# Nanobody variants against a bis(5'-nucleosyl)-tetraphosphatase

The target is bis(5'-nucleosyl)-tetraphosphatase [asymmetrical] from the Parcubacteria group.

Target sequence: MPVLRSAGFVVFRDTPEGRRYLLLRASRKESLVAAGKTVKEFWDFPKGELEKGETGIDAARRETREEAGIGYLEVIEGFKATARYFSQKDGKPALKFVAMFLGRAGDLDLTLSWEHDRYEWLAYGVARERITLPQMKEVLEKAGRFLEEQNSI

Starting nanobody, numbered sequentially along the chain: ELQLVESGGGLVQAGGSLTVSCAASGFTISDYPVGWSRQAPGKERELVAGISIDGRTYYADTVKGRFTISRDNAKNTLYLQMNSLKPEDTAMYYCARRRPVARSGTVKDYWGQGTQVTVSG

Predicted complex (target, then binder):
Amino acid sequence: MPVLRSAGFVVFRDTPEGRRYLLLRASRKESLVAAGKTVKEFWDFPKGELEKGETGIDAARRETREEAGIGYLEVIEGFKATARYFSQKDGKPALKFVAMFLGRAGDLDLTLSWEHDRYEWLAYGVARERITLPQMKEVLEKAGRFLEEQNSI
Amino acid sequence: ELQLVESGGGLVQAGGSLTVSCAASGFTISDYPVGWSRQAPGKERELVAGISIDGRTYYADTVKGRFTISRDNAKNTLYLQMNSLKPEDTAMYYCARRRPVARSGTVKDYWGQGTQVTVSG
């Protein structure tokens, strides 16, 4: 069974109404949606597989730029969370290891790549409920606790 | 002003080949995800091919292995090479670009007027 290594960012921004986290919805086939069929939604953070010789943080930056159009993030030092779960590659099961980093974004409009058809900036509780995979909910929980502990000196 | 102008459509025999192109103006084609959608009579528009900013390609299952998307950044032009054409490929073909969406929401694309591809036989 193949093993995949991926990296991504928990991306957040602070707004006057509170902290918001970025989630992306995987693209749904338009023919199925137009036919009125129920299409299960899949929501996740921006992330993707490491390329040969790439560090986890470099892959996370590249994938966040590619998938969400975000070219600059303020990386929050000292945070890294890992997740492990089964996924698919080329229609076959694969074991995935995901390294997640934490980054603050500015107030910008996003341009999504073709893999995603919707994005939302969500408050912590809504984001946690929206995330599809339990392992990625745990990543959000760790990020939230880390940010509370980083309250400034 | 942003414009997407498709050309190169026409009538072709089944099994034949055709290339459609899209001249873009008002933006740099390599700065955005771009692609091709098609709409057959009485059907919904579908994305058939896309290319990301970093050059990753996407193809619908119905065209994979027969169609090739490419871009020429010097000419600011997007192409779709269509081989082994079938009557089911008959449609209006539209060039599309992803547009930024403020705050939250489902993305929408800019798209042009289209070019007709008709496959007979």

Nothing here is measured in a lab: structures and outcomes alike are a model's predictions.

1. The first variant combines S52->G, R99->H and A102->L. The binder's S52, in CDR2, hydrogen-bonds to target E66; in CDR3, R99 grazes target L110 and T111, and A102 grazes target D109 and Y119. The set is predicted to be deleterious, so the starting design remains the running best. The model cannot place the variant reliably, which leaves the cause open.

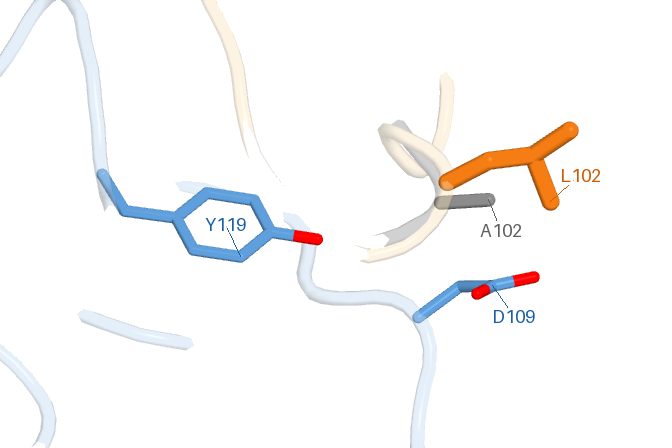
A102->L near target D109 and Y119, with the old side chain gray, the new one orange and target residues blue. Only one of the repeated predictions is pictured each time, with dashes for its possible hydrogen bonds; the discussion ignores those that don't recur across predictions.

2. I53->L changes a CDR2 residue with no lasting target contact, while A102->T adds a polar, branched side chain at the interface's edge. The pair underperforms in silico and is dropped. No dependable binding geometry emerges to explain why.

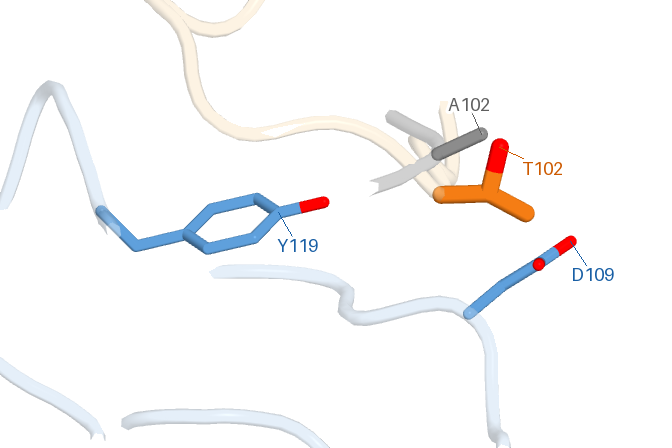
A102->T beside target D109 and Y119.

3. P33->Y replaces a CDR1 proline resting against target T111, S113 and W114, and D54->S removes a CDR2 negative charge close to target E66. This variant is less likely to bind, by the model, and is set aside. Its placement is uncertain, but a bulky ring may fit poorly where proline sat, outweighing any relief of charge repulsion.

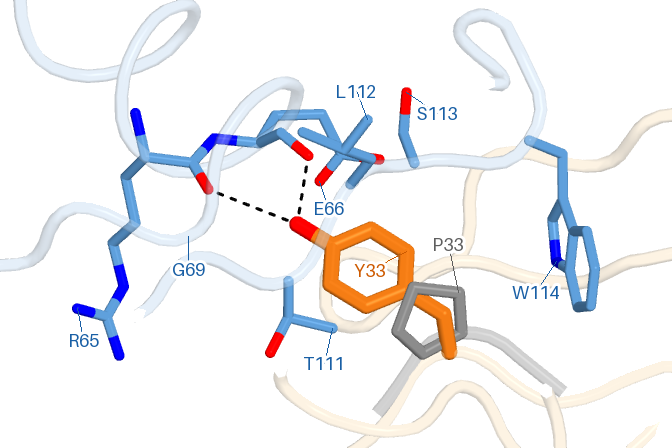
P33->Y among target residues including T111, S113 and W114.

4. S52->G returns with D54->E, altering both the serine bonded to target E66 and the aspartate near that same acid. The pair is predicted to be beneficial and becomes the running best. G52 only brushes target E66, but E54 lies against target R65 and E66, forming a salt bridge with the first and a backbone hydrogen bond with the second. The binder's I53 also settles against target R65. Glutamate's extra methylene plausibly lets its charge reach a complementary partner, although neither mutation is tested alone.

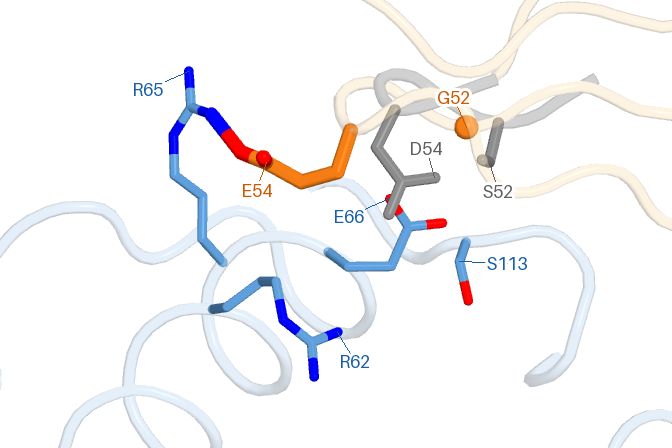
D54->E and S52->G with target R62, R65, E66 and S113.

5. Next come R56->Y in CDR2 and G105->I in CDR3. R56 forms salt bridges with target E63, E67 and E115, touches target E66 and sits near the like charge of target R62; G105 pairs its backbone with that of target Y119. The variant underperforms the running best by a wide margin in silico and is discarded. It has no reliable placement. Losing a cation among acids could be responsible, as could crowding the backbone pairing.

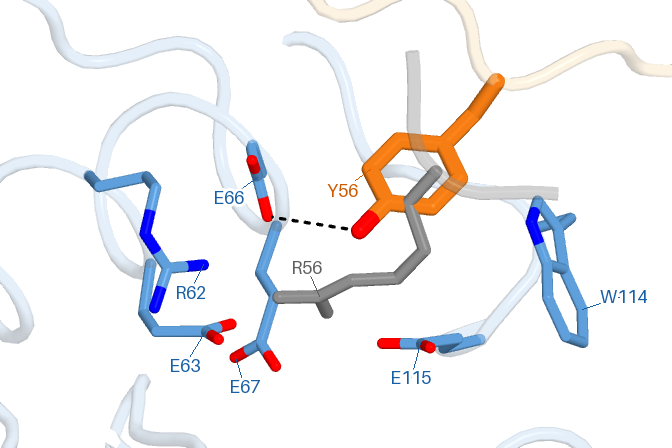
R56->Y near target R62, E63, E66, E67 and E115.

6. This variant carries G50->L, R56->K and G105->D. G50, in CDR2, lightly touches target W114, while R56 faces the target's glutamates and G105 bonds to target Y119. The combination is predicted to be strongly deleterious and is not kept. The model finds no convincing arrangement. Lysine preserves the charge, so suspicion falls tentatively on the side chains added at the glycines.

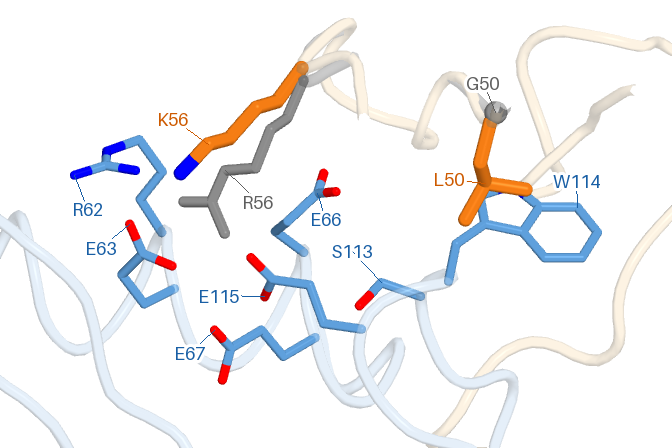
R56->K and G50->L, laid onto the earlier design's pose, near target E63, E66, W114 and E115.

7. I53->L is now paired with R99->Q. I53 leans on target R65, and R99 skims target L110 and T111. The variant outperforms in silico, and both mutations are carried forward. L53 makes a backbone hydrogen bond to target E66, while Q99 stays peripheral. Elsewhere, the binder's I51 gains a backbone hydrogen bond to target W114, and its R98 gains packing against target T111 and L112. The benefit may come from a small reseating of the loops.

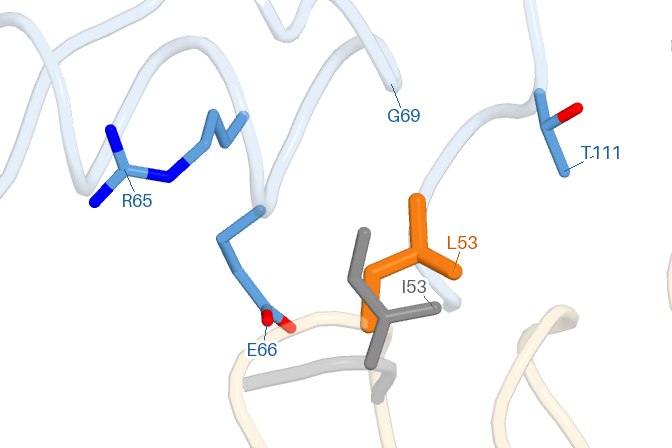
I53->L with target R65, E66, G69 and T111.

8. E54->F, R98->T and V107->S are made together. E54 holds the salt bridge to target R65. In CDR3, R98 lies against target T111, L112 and W114 and hydrogen-bonds to the backbone of target L112, S113 and H116; V107 contacts target L112 and D117, pairing backbones with the latter. By the model, the variant is far less likely to bind, and it is dropped. No trustworthy complex results, perhaps because phenylalanine cannot form the salt bridge and threonine lacks arginine's reach.

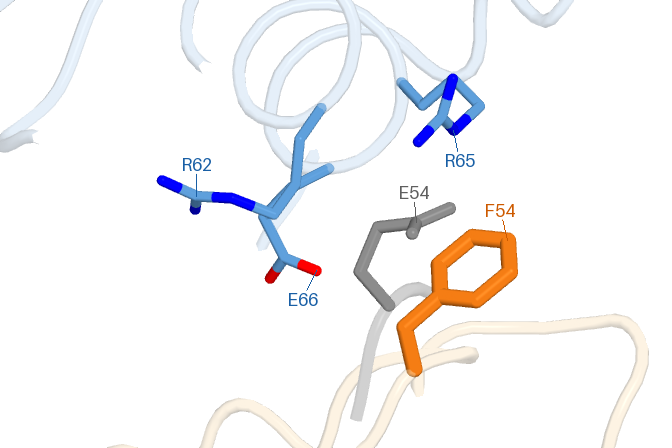
E54->F, superimposed on the earlier design's pose, beside target R62, R65 and E66.

9. G35->V enlarges a CDR1 glycine that just meets target W114. S104->V replaces a CDR3 serine that touches target E120 and hydrogen-bonds to the backbone of target W121. The pair is predicted to be strongly deleterious, and the running best stands. With the placement unresolved, one can only infer crowding near the tryptophan or a cost for losing the hydroxyl.

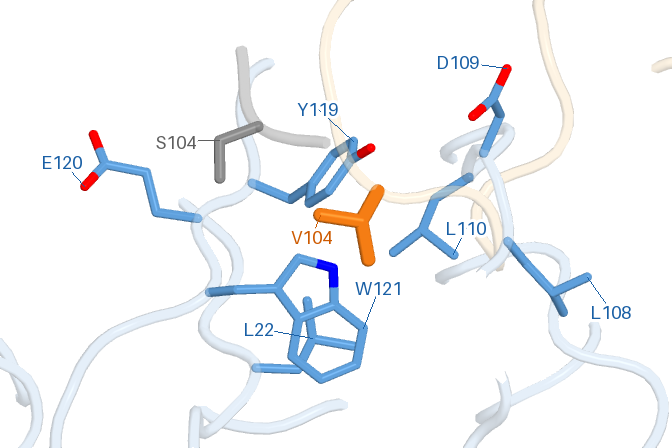
S104->V, laid onto the earlier design's pose, with target residues including Y119, E120 and W121.

10. Y58->Q accompanies S104->R. Y58, in CDR2, hydrogen-bonds to target E66 and rests on target W114 and E115; S104 engages target E120 and W121. This variant underperforms in silico and is left behind. Q58 still touches target W114 and bonds to the backbone of target E115. R104 forms a salt bridge with target E120, but approaches target R118 and lacks serine's bond to target W121. Those costs may outweigh the new ion pair.

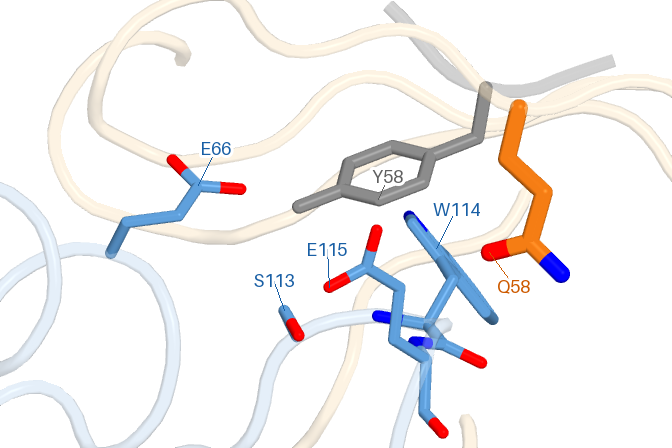
Y58->Q with target E66, S113, W114 and E115.

11. The mutations here are L53->R, R98->K and T106->N. L53 has a backbone hydrogen bond to target E66, R98 grips the loop around target W114, and T106 in CDR3 hydrogen-bonds to target R118. The model rates the variant far less likely to bind, so it is not retained. R53 bonds to the backbone of target R65, and N106 to target R25 and R118. K98 keeps only its packing on target W114, and several contacts elsewhere disappear. A likely contributor is that lysine cannot reproduce the spread of hydrogen bonds donated by arginine's guanidinium group.

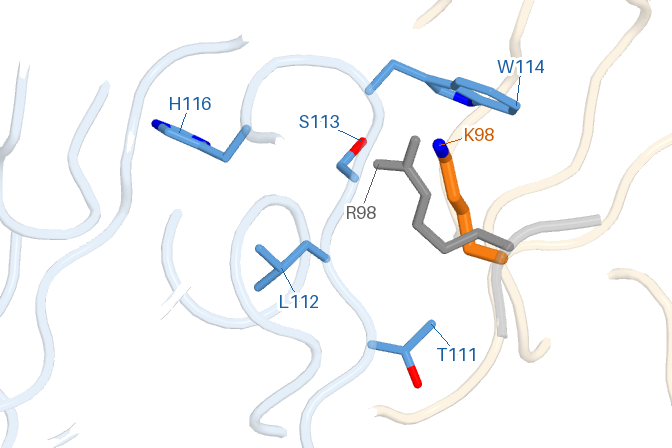
R98->K against target T111, L112, S113, W114 and H116.

12. P33->M changes the proline lying on target T111 and W114, and E54->R reverses the charge facing target R65. The variant underperforms badly in silico and is discarded. Although the model settles on no clear complex, repulsion between arginines is a reasonable suspect, as is the loss of proline's compact ring.

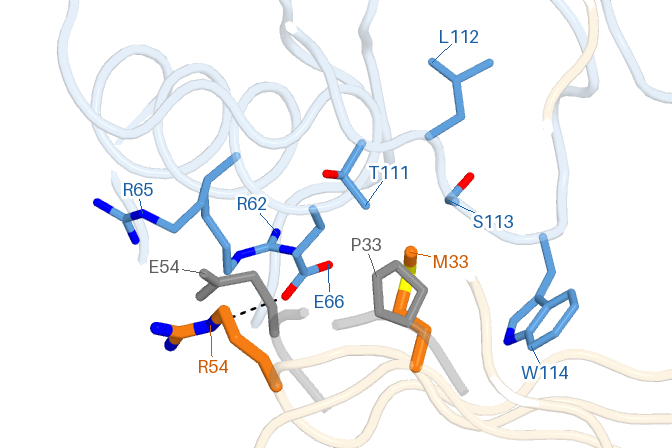
E54->R and P33->M with target residues including R62, R65, T111 and W114.

13. V101->T is combined with A102->L. V101, in CDR3, makes backbone hydrogen bonds with target L110 and Y119 and packs against that tyrosine; A102 makes only glancing contact. The pair is predicted to be deleterious and is not adopted. T101 keeps the backbone bonds but loses the packing, L102 adds no firm contact, and the binder's R103 loses a backbone hydrogen bond to target W121. A nonpolar side chain may suit the tyrosine's ring better than a hydroxyl does.

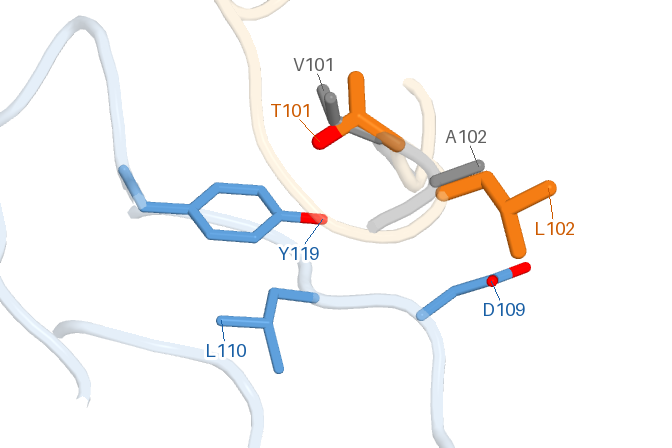
V101->T and A102->L beside target D109, L110 and Y119.

14. This variant joins R56->N, R98->K and V107->K. R56 pairs with the target's glutamates, R98 bonds to the loop around target W114, and V107 sits against target L112 and D117. Binding is much less likely, by the model, and the running best is unchanged. No placement is credible; the lost charge at binder position 56 and the lost guanidinium at 98 are both plausible causes.

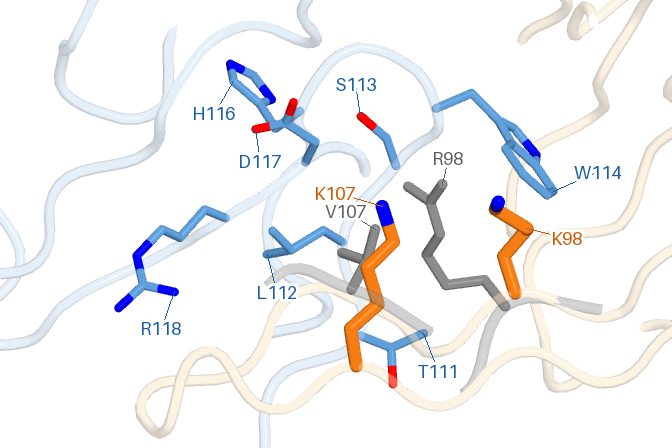
R98->K and V107->K, overlaid on the earlier design's pose, near target L112, W114, H116, D117 and R118.

15. R56->K, Y58->K and V107->A come together. R56 bridges to target E63, E67 and E115; Y58 contacts target E66, W114 and E115; V107 touches target L112 and D117. The variant outperforms in silico and becomes the running best. K56 lies against target E66 and E115, keeping a salt bridge to the latter. K58 rests on target W114 and hydrogen-bonds to its backbone, while A107 preserves the packing and backbone pairing with target D117. The binder's L47 gains a backbone hydrogen bond to target E30. Added positive charge may suit this acidic patch, though no single mutation can be credited. The contacts that binder I51 and R98 gained in variant 7 vanish, so they appear dispensable.

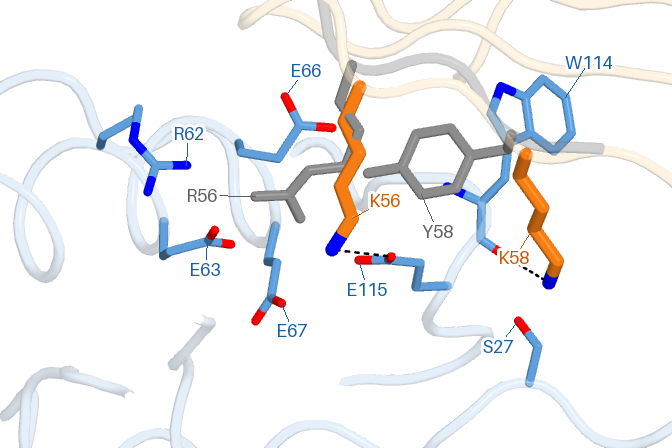
R56->K and Y58->K with target residues including E63, E66, W114 and E115.

The best design overall is variant 15, carrying S52->G, I53->L, D54->E, R56->K, Y58->K, R99->Q and V107->A. It far outperforms the start in silico, although confidence in its predicted interface is only moderate.

Final sequence: ELQLVESGGGLVQAGGSLTVSCAASGFTISDYPVGWSRQAPGKERELVAGIGLEGKTKYADTVKGRFTISRDNAKNTLYLQMNSLKPEDTAMYYCARRQPVARSGTAKDYWGQGTQVTVSG

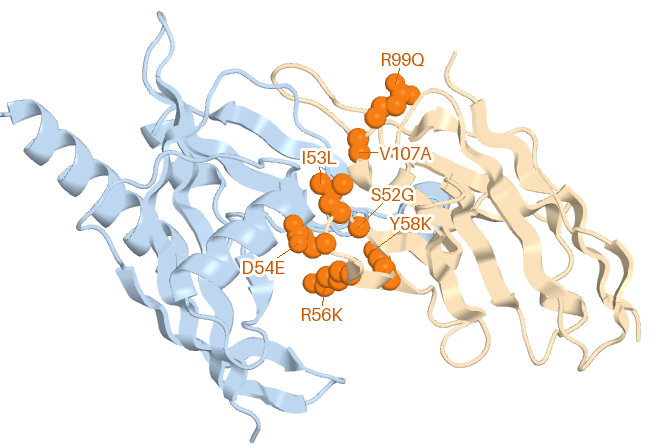
The whole final complex, with the target pale blue, the binder pale orange and side chains that differ from the start as orange spheres.

Against this target, the predictions favor a binder that surrounds target W114, with compact P33, small G35 and G50, and an arginine at 98 to hydrogen-bond to the neighboring target backbone. In CDR2 they favor matched charges: glutamate at 54 for target R65, and lysines at 56 and 58 near target E115 and W114. In CDR3 they favor backbone pairing with target L110, D117 and Y119, supported by nonpolar V101, the hydroxyl of S104 and glycine at 105, with alanine sufficient at 107. They disfavor variants that enlarge binder positions 33, 35, 50, 102 or 105, remove the charges at 54 or 56, or replace R98 or S104. Because every variant combines mutations, each of these preferences remains an inference.